Nanobody variants against a nitrogenase-associated protein

The target was a nitrogenase-associated protein from Gammaproteobacteria, or possibly one domain of it. Its binding site lay mainly on two helix ends and the loops following them, and the binder was a 117-residue nanobody (VHH).

Target sequence: MTDLVFYEKPGCIGNKQQKAILRRLGVSLEVRDILSENWTAESLRSFFGNKAVPAWFNESAPQVKSGEINTDHLNETEALRLMVDQPILIKRPLMIYQSLKQSGFTVGPVLDYLGVNLNDGQKVETCPMSDQPCETVP

Starting nanobody: QWQLVESGGGLVQAGGSLRLSCTASGFAVSKRIMGWYRQTAGNEREWVAFIYPKGTTSYADSVKGRFTISRDNAKNTVYLQMNSLKPEDTAVYYCAAFDSRTIEFSWGQGTPVTVSS

In silico complex, binder last:
């Protein structure tokens, strides 16, 4: 059985819970550190599919929370350049399974393939032990 | 409302076979991860097998080669064929469906299986 590649921020409670869900569903994981990967614009782009650029971003990243980066004003090229420079900006997890790629633990091709049909507003993407989205630093 | 009803449990001699059935209502078994768990007194439920929407299957090591999970989409029913049964397979068997809306399993009431030596 091929592993699901799961890019996480180590120490993120939300990513820990997402991995636990996948393992409970019988999925073997190959876990990688999103901050340590040698990303390129090309290697990142396929994870985002048809999502609008603001949905590609980790809303918990300090640069996004502060308004330093206004995701509504970015085109694809600008967004990918920022993410290659600062992988903390990428909405986690990034997942690869059966040649399918997905950003976020939400509706998308990987979770659809597994039969995990999440609706908008589900709290699995956040850190359920707090009222705030999962931080990039524990 | 999701409901799962197991049947087919009973008493069987070691080496024997038994087929469990789980009929679902409120959702299509073809669109969800479906599975079987089992539980002995005083212990947590133990995973046995899953069948995924695309039809792939996975099994706990303790049952590989002896148990087969399958489904009949027209009857909205999942099966567990249990062959070469051992006394340690004695447990209450539960049908499970993963409910993505709650991120929890929905469970049936269970069907007891006793394997005598």
């Amino acid at each position: 059985m091929t592993d699901l590649v799961f890019y996480e921020k180590p120490g993120c409670i939300g990513n820990k819970q997402q991995k636990a869900i996948l393992r409970r569903l019988g999925v073997s994981l190959e876990v990688r550190d999103i901050l340590s990967e040698n990303w390129t614009a090309e290697s990142l782009r396929s994870f985002f599919g048809n999502k609008a650029v603001p949905a590609w971003f980790n809303e918990s990243a300090p640069q996004v929370k502060s308004g330093e980066i206004n995701t509504d004003h970015l085109n694809e090229t600008e967004a990918l350049r920022l993410m290659v420079d600062q992988p903390i900006l990428i909405k986690r997890p990034l997942m690869i399974y059966q040649s399918l790629k997905q950003s976020g633990f939400t509706v998308g091709p990987v979770l659809d393939y597994l039969g995990v049909n999440l609706n908008d507003g589900q709290k699995v993407e956040t850190c359920p032990m707090s009222d705030q989205p999962c931080e990039t630093v524990p | 409302q999701w409901q799962l009803v197991e049947s087919g449990g009973g008493l069987v001699q070691a080496g024997g076979s038994l087929r469990l059935s789980c009929t679902a209502s409120g959702f299509a078994v073809s669109k969800r991860i479906m599975g079987w768990y089992r539980q002995t007194a005083g212990n947590e439920r133990e995973w046995v097998a899953f069948i995924y929407p695309k039809g792939t299957t996975s099994y706990a090591d303790s049952v590989k080669g002896r148990f087969t999970i399958s489904r009949d989409n027209a009857k909205n029913t999942v099966y567990l064929q249990m062959n070469s049964l051992k006394p340690e397979d004695t447990a209450v068997y539960y049908c499970a469906a993963f409910d993505s809306r709650t991120i929890e399993f929905s469970w049936g009431q269970g069907t007891p299986v006793t394997v005598s030596s």

On the target, the site comprised Arg24 to Val27 and Asp112 to Leu118, along with Met1, Tyr97, Gln122 and Pro128. Numbering is sequential along each chain, without an antibody scheme. All structures and binding effects described here came from computation, and none was measured. Each variant was made from, and compared with, the parent sequence, meaning the best design up to that point.

1. P53M replaced a CDR2 proline that rested against target Leu114 and Gly115. The variant ranked worse and was dropped. It had no reliable binding pose, so the cause is uncertain, but a long, flexible methionine may have fitted poorly where a compact ring had met the helix end.

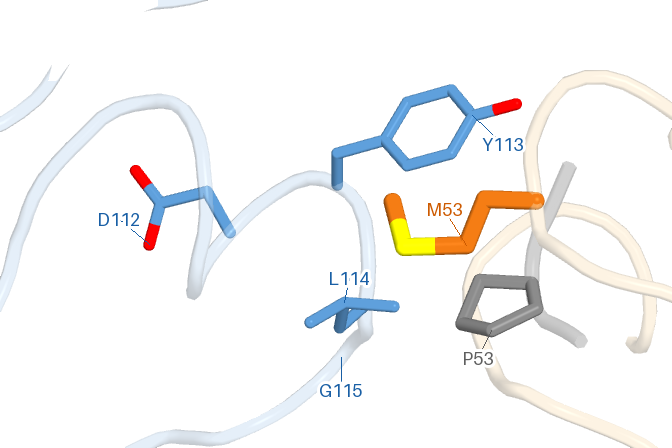
P53M is shown beside target Asp112, Tyr113, Leu114 and Gly115, with the old side chain gray, the new one orange and target residues blue. In every panel, a dashed line is a polar contact in that particular model; the text follows the consensus of the predictions, so the two can differ.

2. S100P+F105L altered CDR3, where Ser100 touched target Val116 and Asn117 and hydrogen-bonded to the Asn117 backbone, while Phe105 lay against target Arg24 and Leu25. This pair ranked worse than the parent sequence. The nanobody could not be placed with confidence. Losing either the hydroxyl or the aromatic ring could have been responsible.

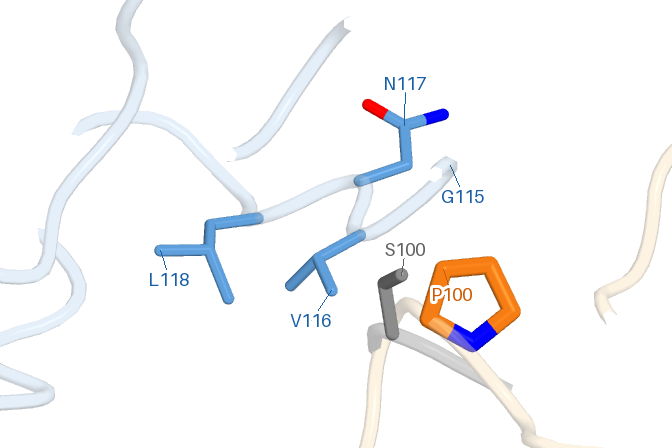
S100P is shown with target Gly115, Val116, Asn117 and Leu118.

3. S100K changed only the serine that bonded to the backbone of target Asn117. It ranked worse, and no dependable pose emerged. A short hydroxyl side chain can reach a nearby backbone while taking up little room, which lysine probably could not do.

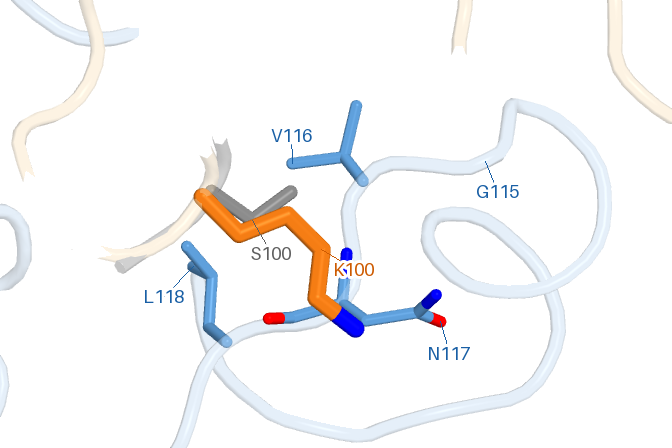
S100K is overlaid on the parent's pose near target Gly115 to Leu118.

4. F105Y added a hydroxyl to the CDR3 ring that contacted target Arg24 and Leu25. The result ranked worse, leaving the starting design as the parent sequence. Its contacts could not be assigned reliably, though a polar group may have been costly next to the leucine.

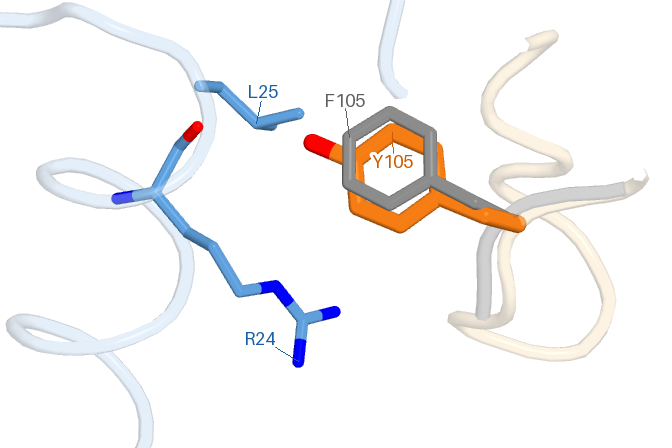
F105Y is superimposed on the parent's pose beside target Arg24 and Leu25.

5. K54G+E104S removed a CDR2 lysine that leaned on target Tyr113 and a CDR3 glutamate that only grazed target Arg24. The variant ranked far better and became the parent sequence. Gly54 hydrogen-bonded through its backbone to the backbone of target Tyr113, whereas Ser104 made no lasting contact. Binder Tyr52 gained packing with target Met1 and Val27 and a bond to the Gly26 backbone. Meanwhile, binder Phe98, Ser100 and Ile103 lost packing with target Val116, Asn117 and Ile21, respectively. Glycine's flexibility plausibly let CDR2 settle closer, but neither replacement was tested alone, so the credit belongs to the pair.

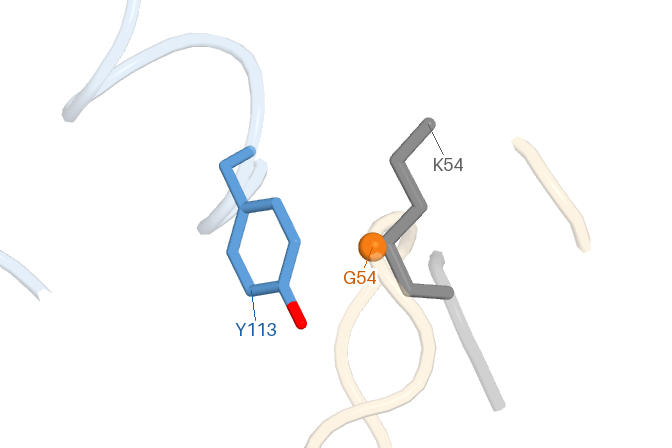
K54G is shown next to target Tyr113.

6. T56L replaced a CDR2 threonine that touched target Met1 and hydrogen-bonded to target Tyr97 and Tyr113. Against the new parent sequence, it ranked worse. Leucine contacted Met1 and Tyr97 but made neither bond. Binder Tyr52 also lost target Val27, and Gly54 lost some of its hydrogen bonding to target Tyr113, suggesting that the added bulk displaced the loop.

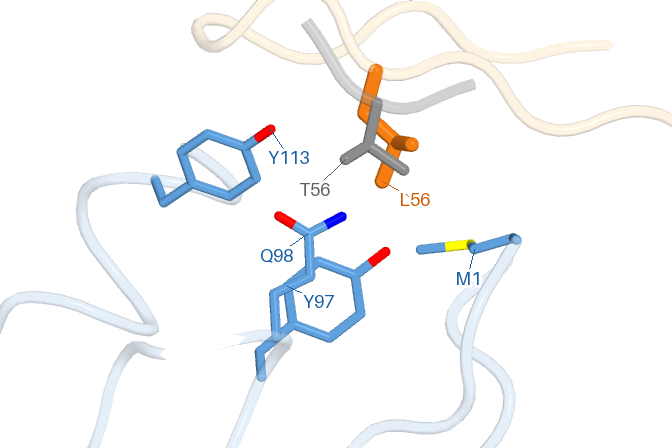
T56L is shown among target Met1, Tyr97, Gln98 and Tyr113.

7. F50H exchanged the CDR2 phenylalanine covering target Leu25 and Gly26 for histidine. This one ranked far worse, with no trustworthy pose. The smaller, more polar ring was probably a poor partner for that hydrophobic patch.

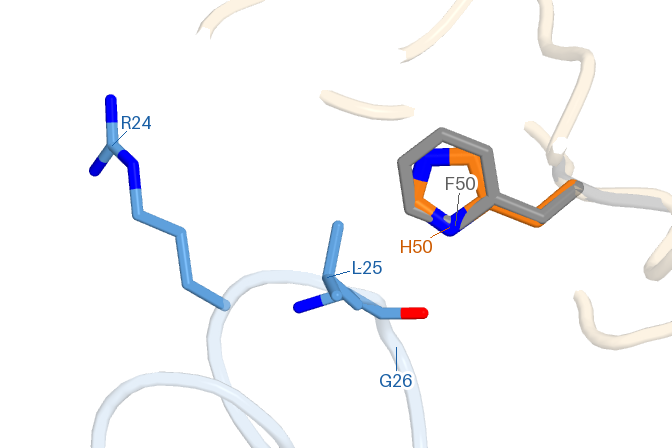
F50H is laid over the parent's pose near target Arg24, Leu25 and Gly26.

8. F50W+P53R enlarged both Phe50, which sat on target Leu25 and Gly26, and Pro53, which sat on target Leu114 and Gly115. Together the replacements ranked far worse. The binding geometry was left uncertain, and crowding at either helix end could explain the result.

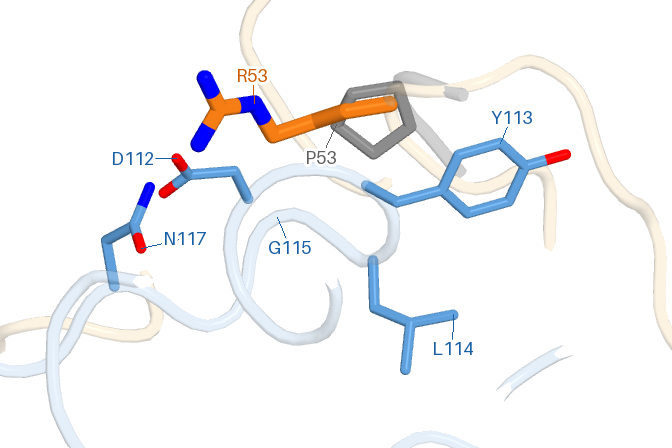
P53R is overlaid on the parent's pose beside target Asp112 to Gly115 and Asn117.

9. G54L put a side chain on the glycine whose backbone bonded to target Tyr113. It ranked far worse and gave no convincing complex. Along with the earlier lysine, this suggested that the position favored glycine's small size or its unusual backbone angles.

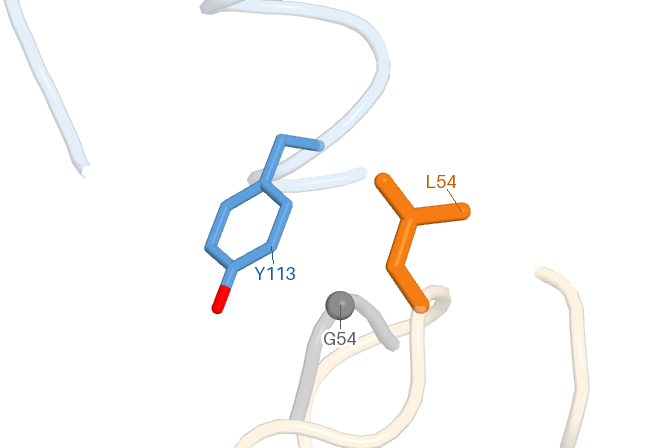
G54L is shown beside target Tyr113.

10. F50W+Y52K changed both CDR2 aromatics. Phe50 contacted target Leu25 and Gly26, while Tyr52 hydrogen-bonded to their backbones and nestled among target Met1, Val27 and Leu114. The combination ranked far worse, and its placement was unreliable. Lysine seemed unlikely to reproduce the tyrosine's flat packing surface, although the tryptophan may also have contributed.

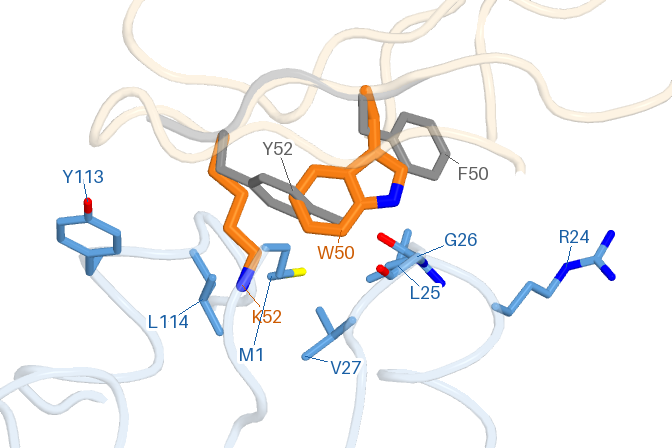
F50W+Y52K is superimposed on the parent's pose with target Met1, Arg24 to Val27, Tyr113 and Leu114.

11. F105R introduced a positive charge in place of the ring resting on target Leu25. The variant ranked far worse. No pose was firm enough to interpret, but arginine presumably covered the leucine poorly and may have been repelled by nearby target Arg24.

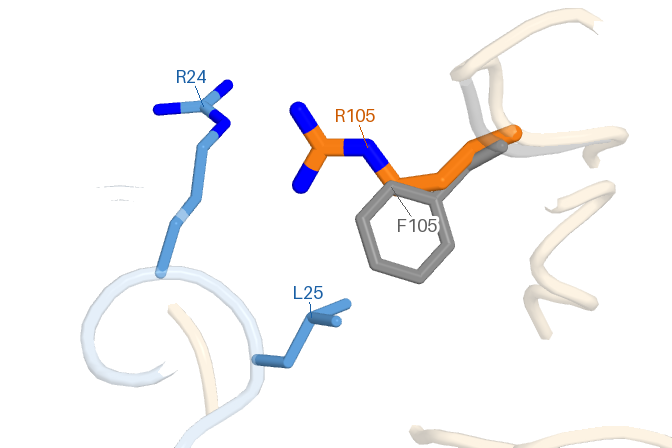
F105R is laid over the parent's pose next to target Arg24 and Leu25.

12. P53V substituted valine for the proline against target Leu114 and Gly115. It ranked better and was carried forward. Val53 kept both contacts and added backbone-to-backbone hydrogen bonds with target Tyr113 and Leu114. Binder Thr56 gave up target Met1 and its bond to Tyr113 for packing with target Gln98 and Tyr113, and Ser100 regained packing with target Asn117. Proline lacks a backbone NH, so freeing that group likely helped. Methionine also had an NH yet ranked worse in an earlier parent sequence, so a compact side chain probably mattered too.

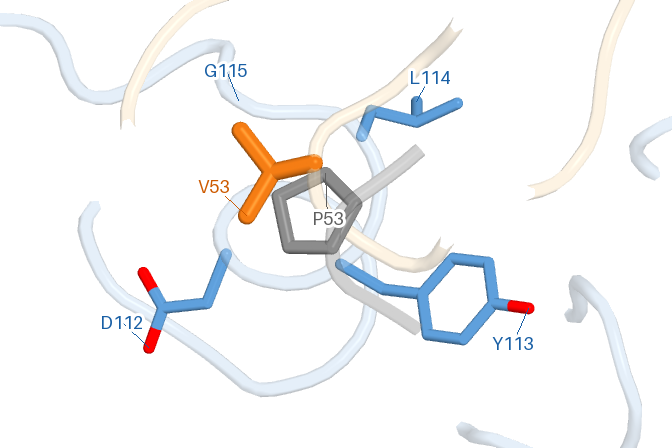
P53V is shown with target Asp112, Tyr113, Leu114 and Gly115.

13. T56A shortened the threonine that now hydrogen-bonded to target Tyr97 and touched target Gln98 and Tyr113. Ranking better, this variant became the parent sequence. Ala56 fitted against both tyrosines, and its backbone hydrogen-bonded to Tyr113. Given the leucine result, small size seemed more useful here than either a hydroxyl or extra hydrophobic surface, perhaps because it let the backbone approach.

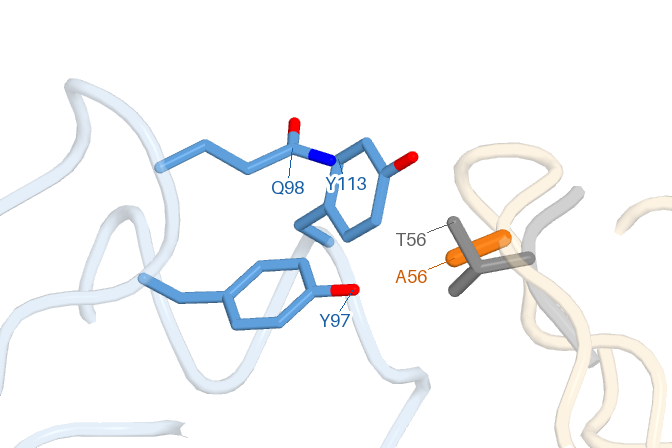
T56A is shown beside target Tyr97, Gln98 and Tyr113.

14. Y52I replaced the tyrosine that lay among target Met1, Val27 and Leu114 and bonded to the Leu25 and Gly26 backbones. The isoleucine variant ranked far worse and could not be positioned reliably. Hydrophobic character alone apparently could not substitute for the ring's reach and its hydroxyl.

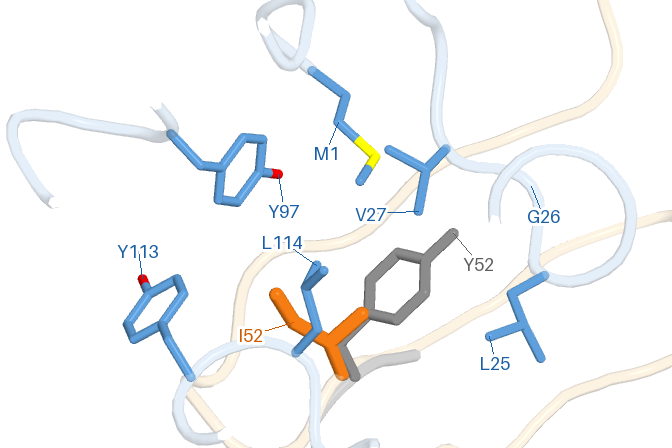
Y52I is overlaid on the parent's pose among target Met1, Leu25 to Val27, Tyr97, Tyr113 and Leu114.

15. G55L+F105H changed a CDR2 glycine that brushed target Tyr113 and the phenylalanine on target Leu25. The pair ranked far worse. Leu55 still hardly reached Tyr113, and His105 only skimmed Leu25. Binder Ala56 lost its backbone bond to target Tyr113, although Arg101 picked up a contact with target Asn119. A disturbed CDR2 turn, poorer coverage of Leu25, or both could have been the cause.

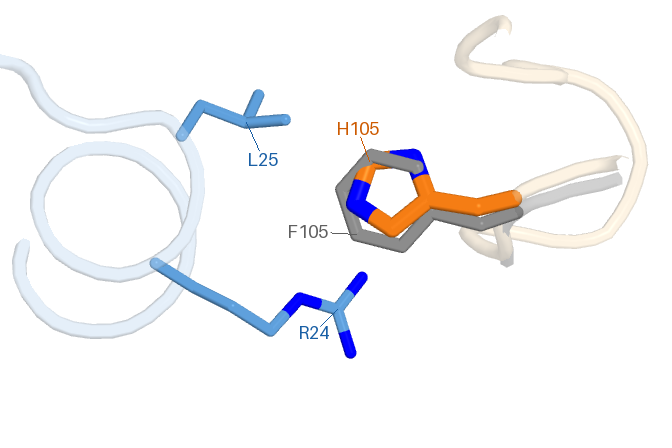
F105H is shown next to target Arg24 and Leu25.

16. Y52W placed tryptophan where tyrosine touched target Met1, Val27 and Leu114 and bonded to the Leu25 and Gly26 backbones. It ranked far worse, without a credible pose. The larger ring has no hydroxyl, so this position probably depended on tyrosine's particular shape and hydrogen bonding.

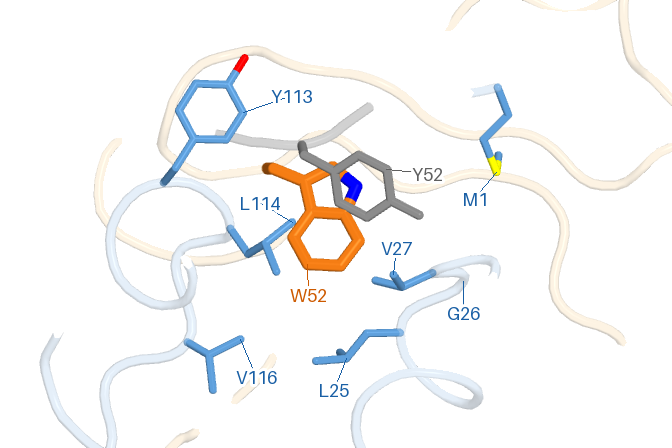
Y52W is superimposed on the parent's pose with target Met1, Leu25 to Val27, Tyr113, Leu114 and Val116.

The best design overall was variant 13, carrying P53V+K54G+T56A+E104S. It ranked far better than the starting nanobody, and its interface was predicted with confidence.

Final sequence: QWQLVESGGGLVQAGGSLRLSCTASGFAVSKRIMGWYRQTAGNEREWVAFIYVGGATSYADSVKGRFTISRDNAKNTVYLQMNSLKPEDTAVYYCAAFDSRTISFSWGQGTPVTVSS

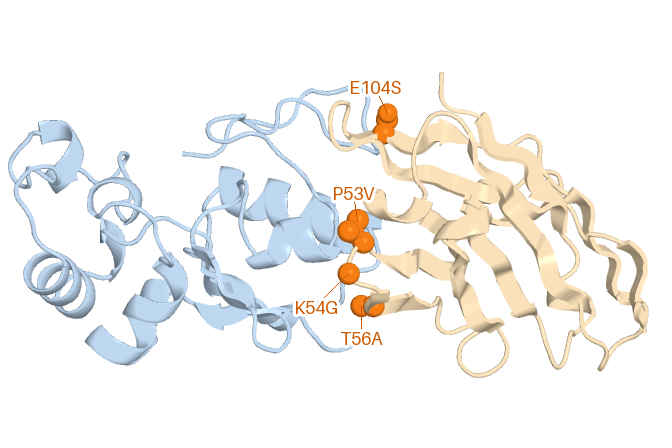
The whole final complex is shown with the target pale blue, the binder pale orange and the side chains that differ from the start as orange spheres.

Against this target, the predictions favored a compact CDR2 loop whose backbone could hydrogen-bond to the helix end at target Tyr113 and Leu114. In the binder, that meant valine at 53, glycine at 54 and alanine at 56, with Gly55 retained. Binder Tyr52 bridged the two halves of the site, packing against target Met1, Val27 and Leu114 while bonding to the Leu25 and Gly26 backbones.

The predictions also favored hydrophobic cover over target Leu25, supplied by binder Phe50 and Phe105 together with the untested Ile33 and Phe98. A small serine at binder position 100 suited the backbone of target Asn117, while the contribution of binder Ser104 remained unresolved. The replacements to avoid, by these predictions, were long or bulky side chains at 53, 54, 56 and 100, polar or charged substitutes for the phenylalanines at 50 and 105, and every tested alternative to tyrosine at 52.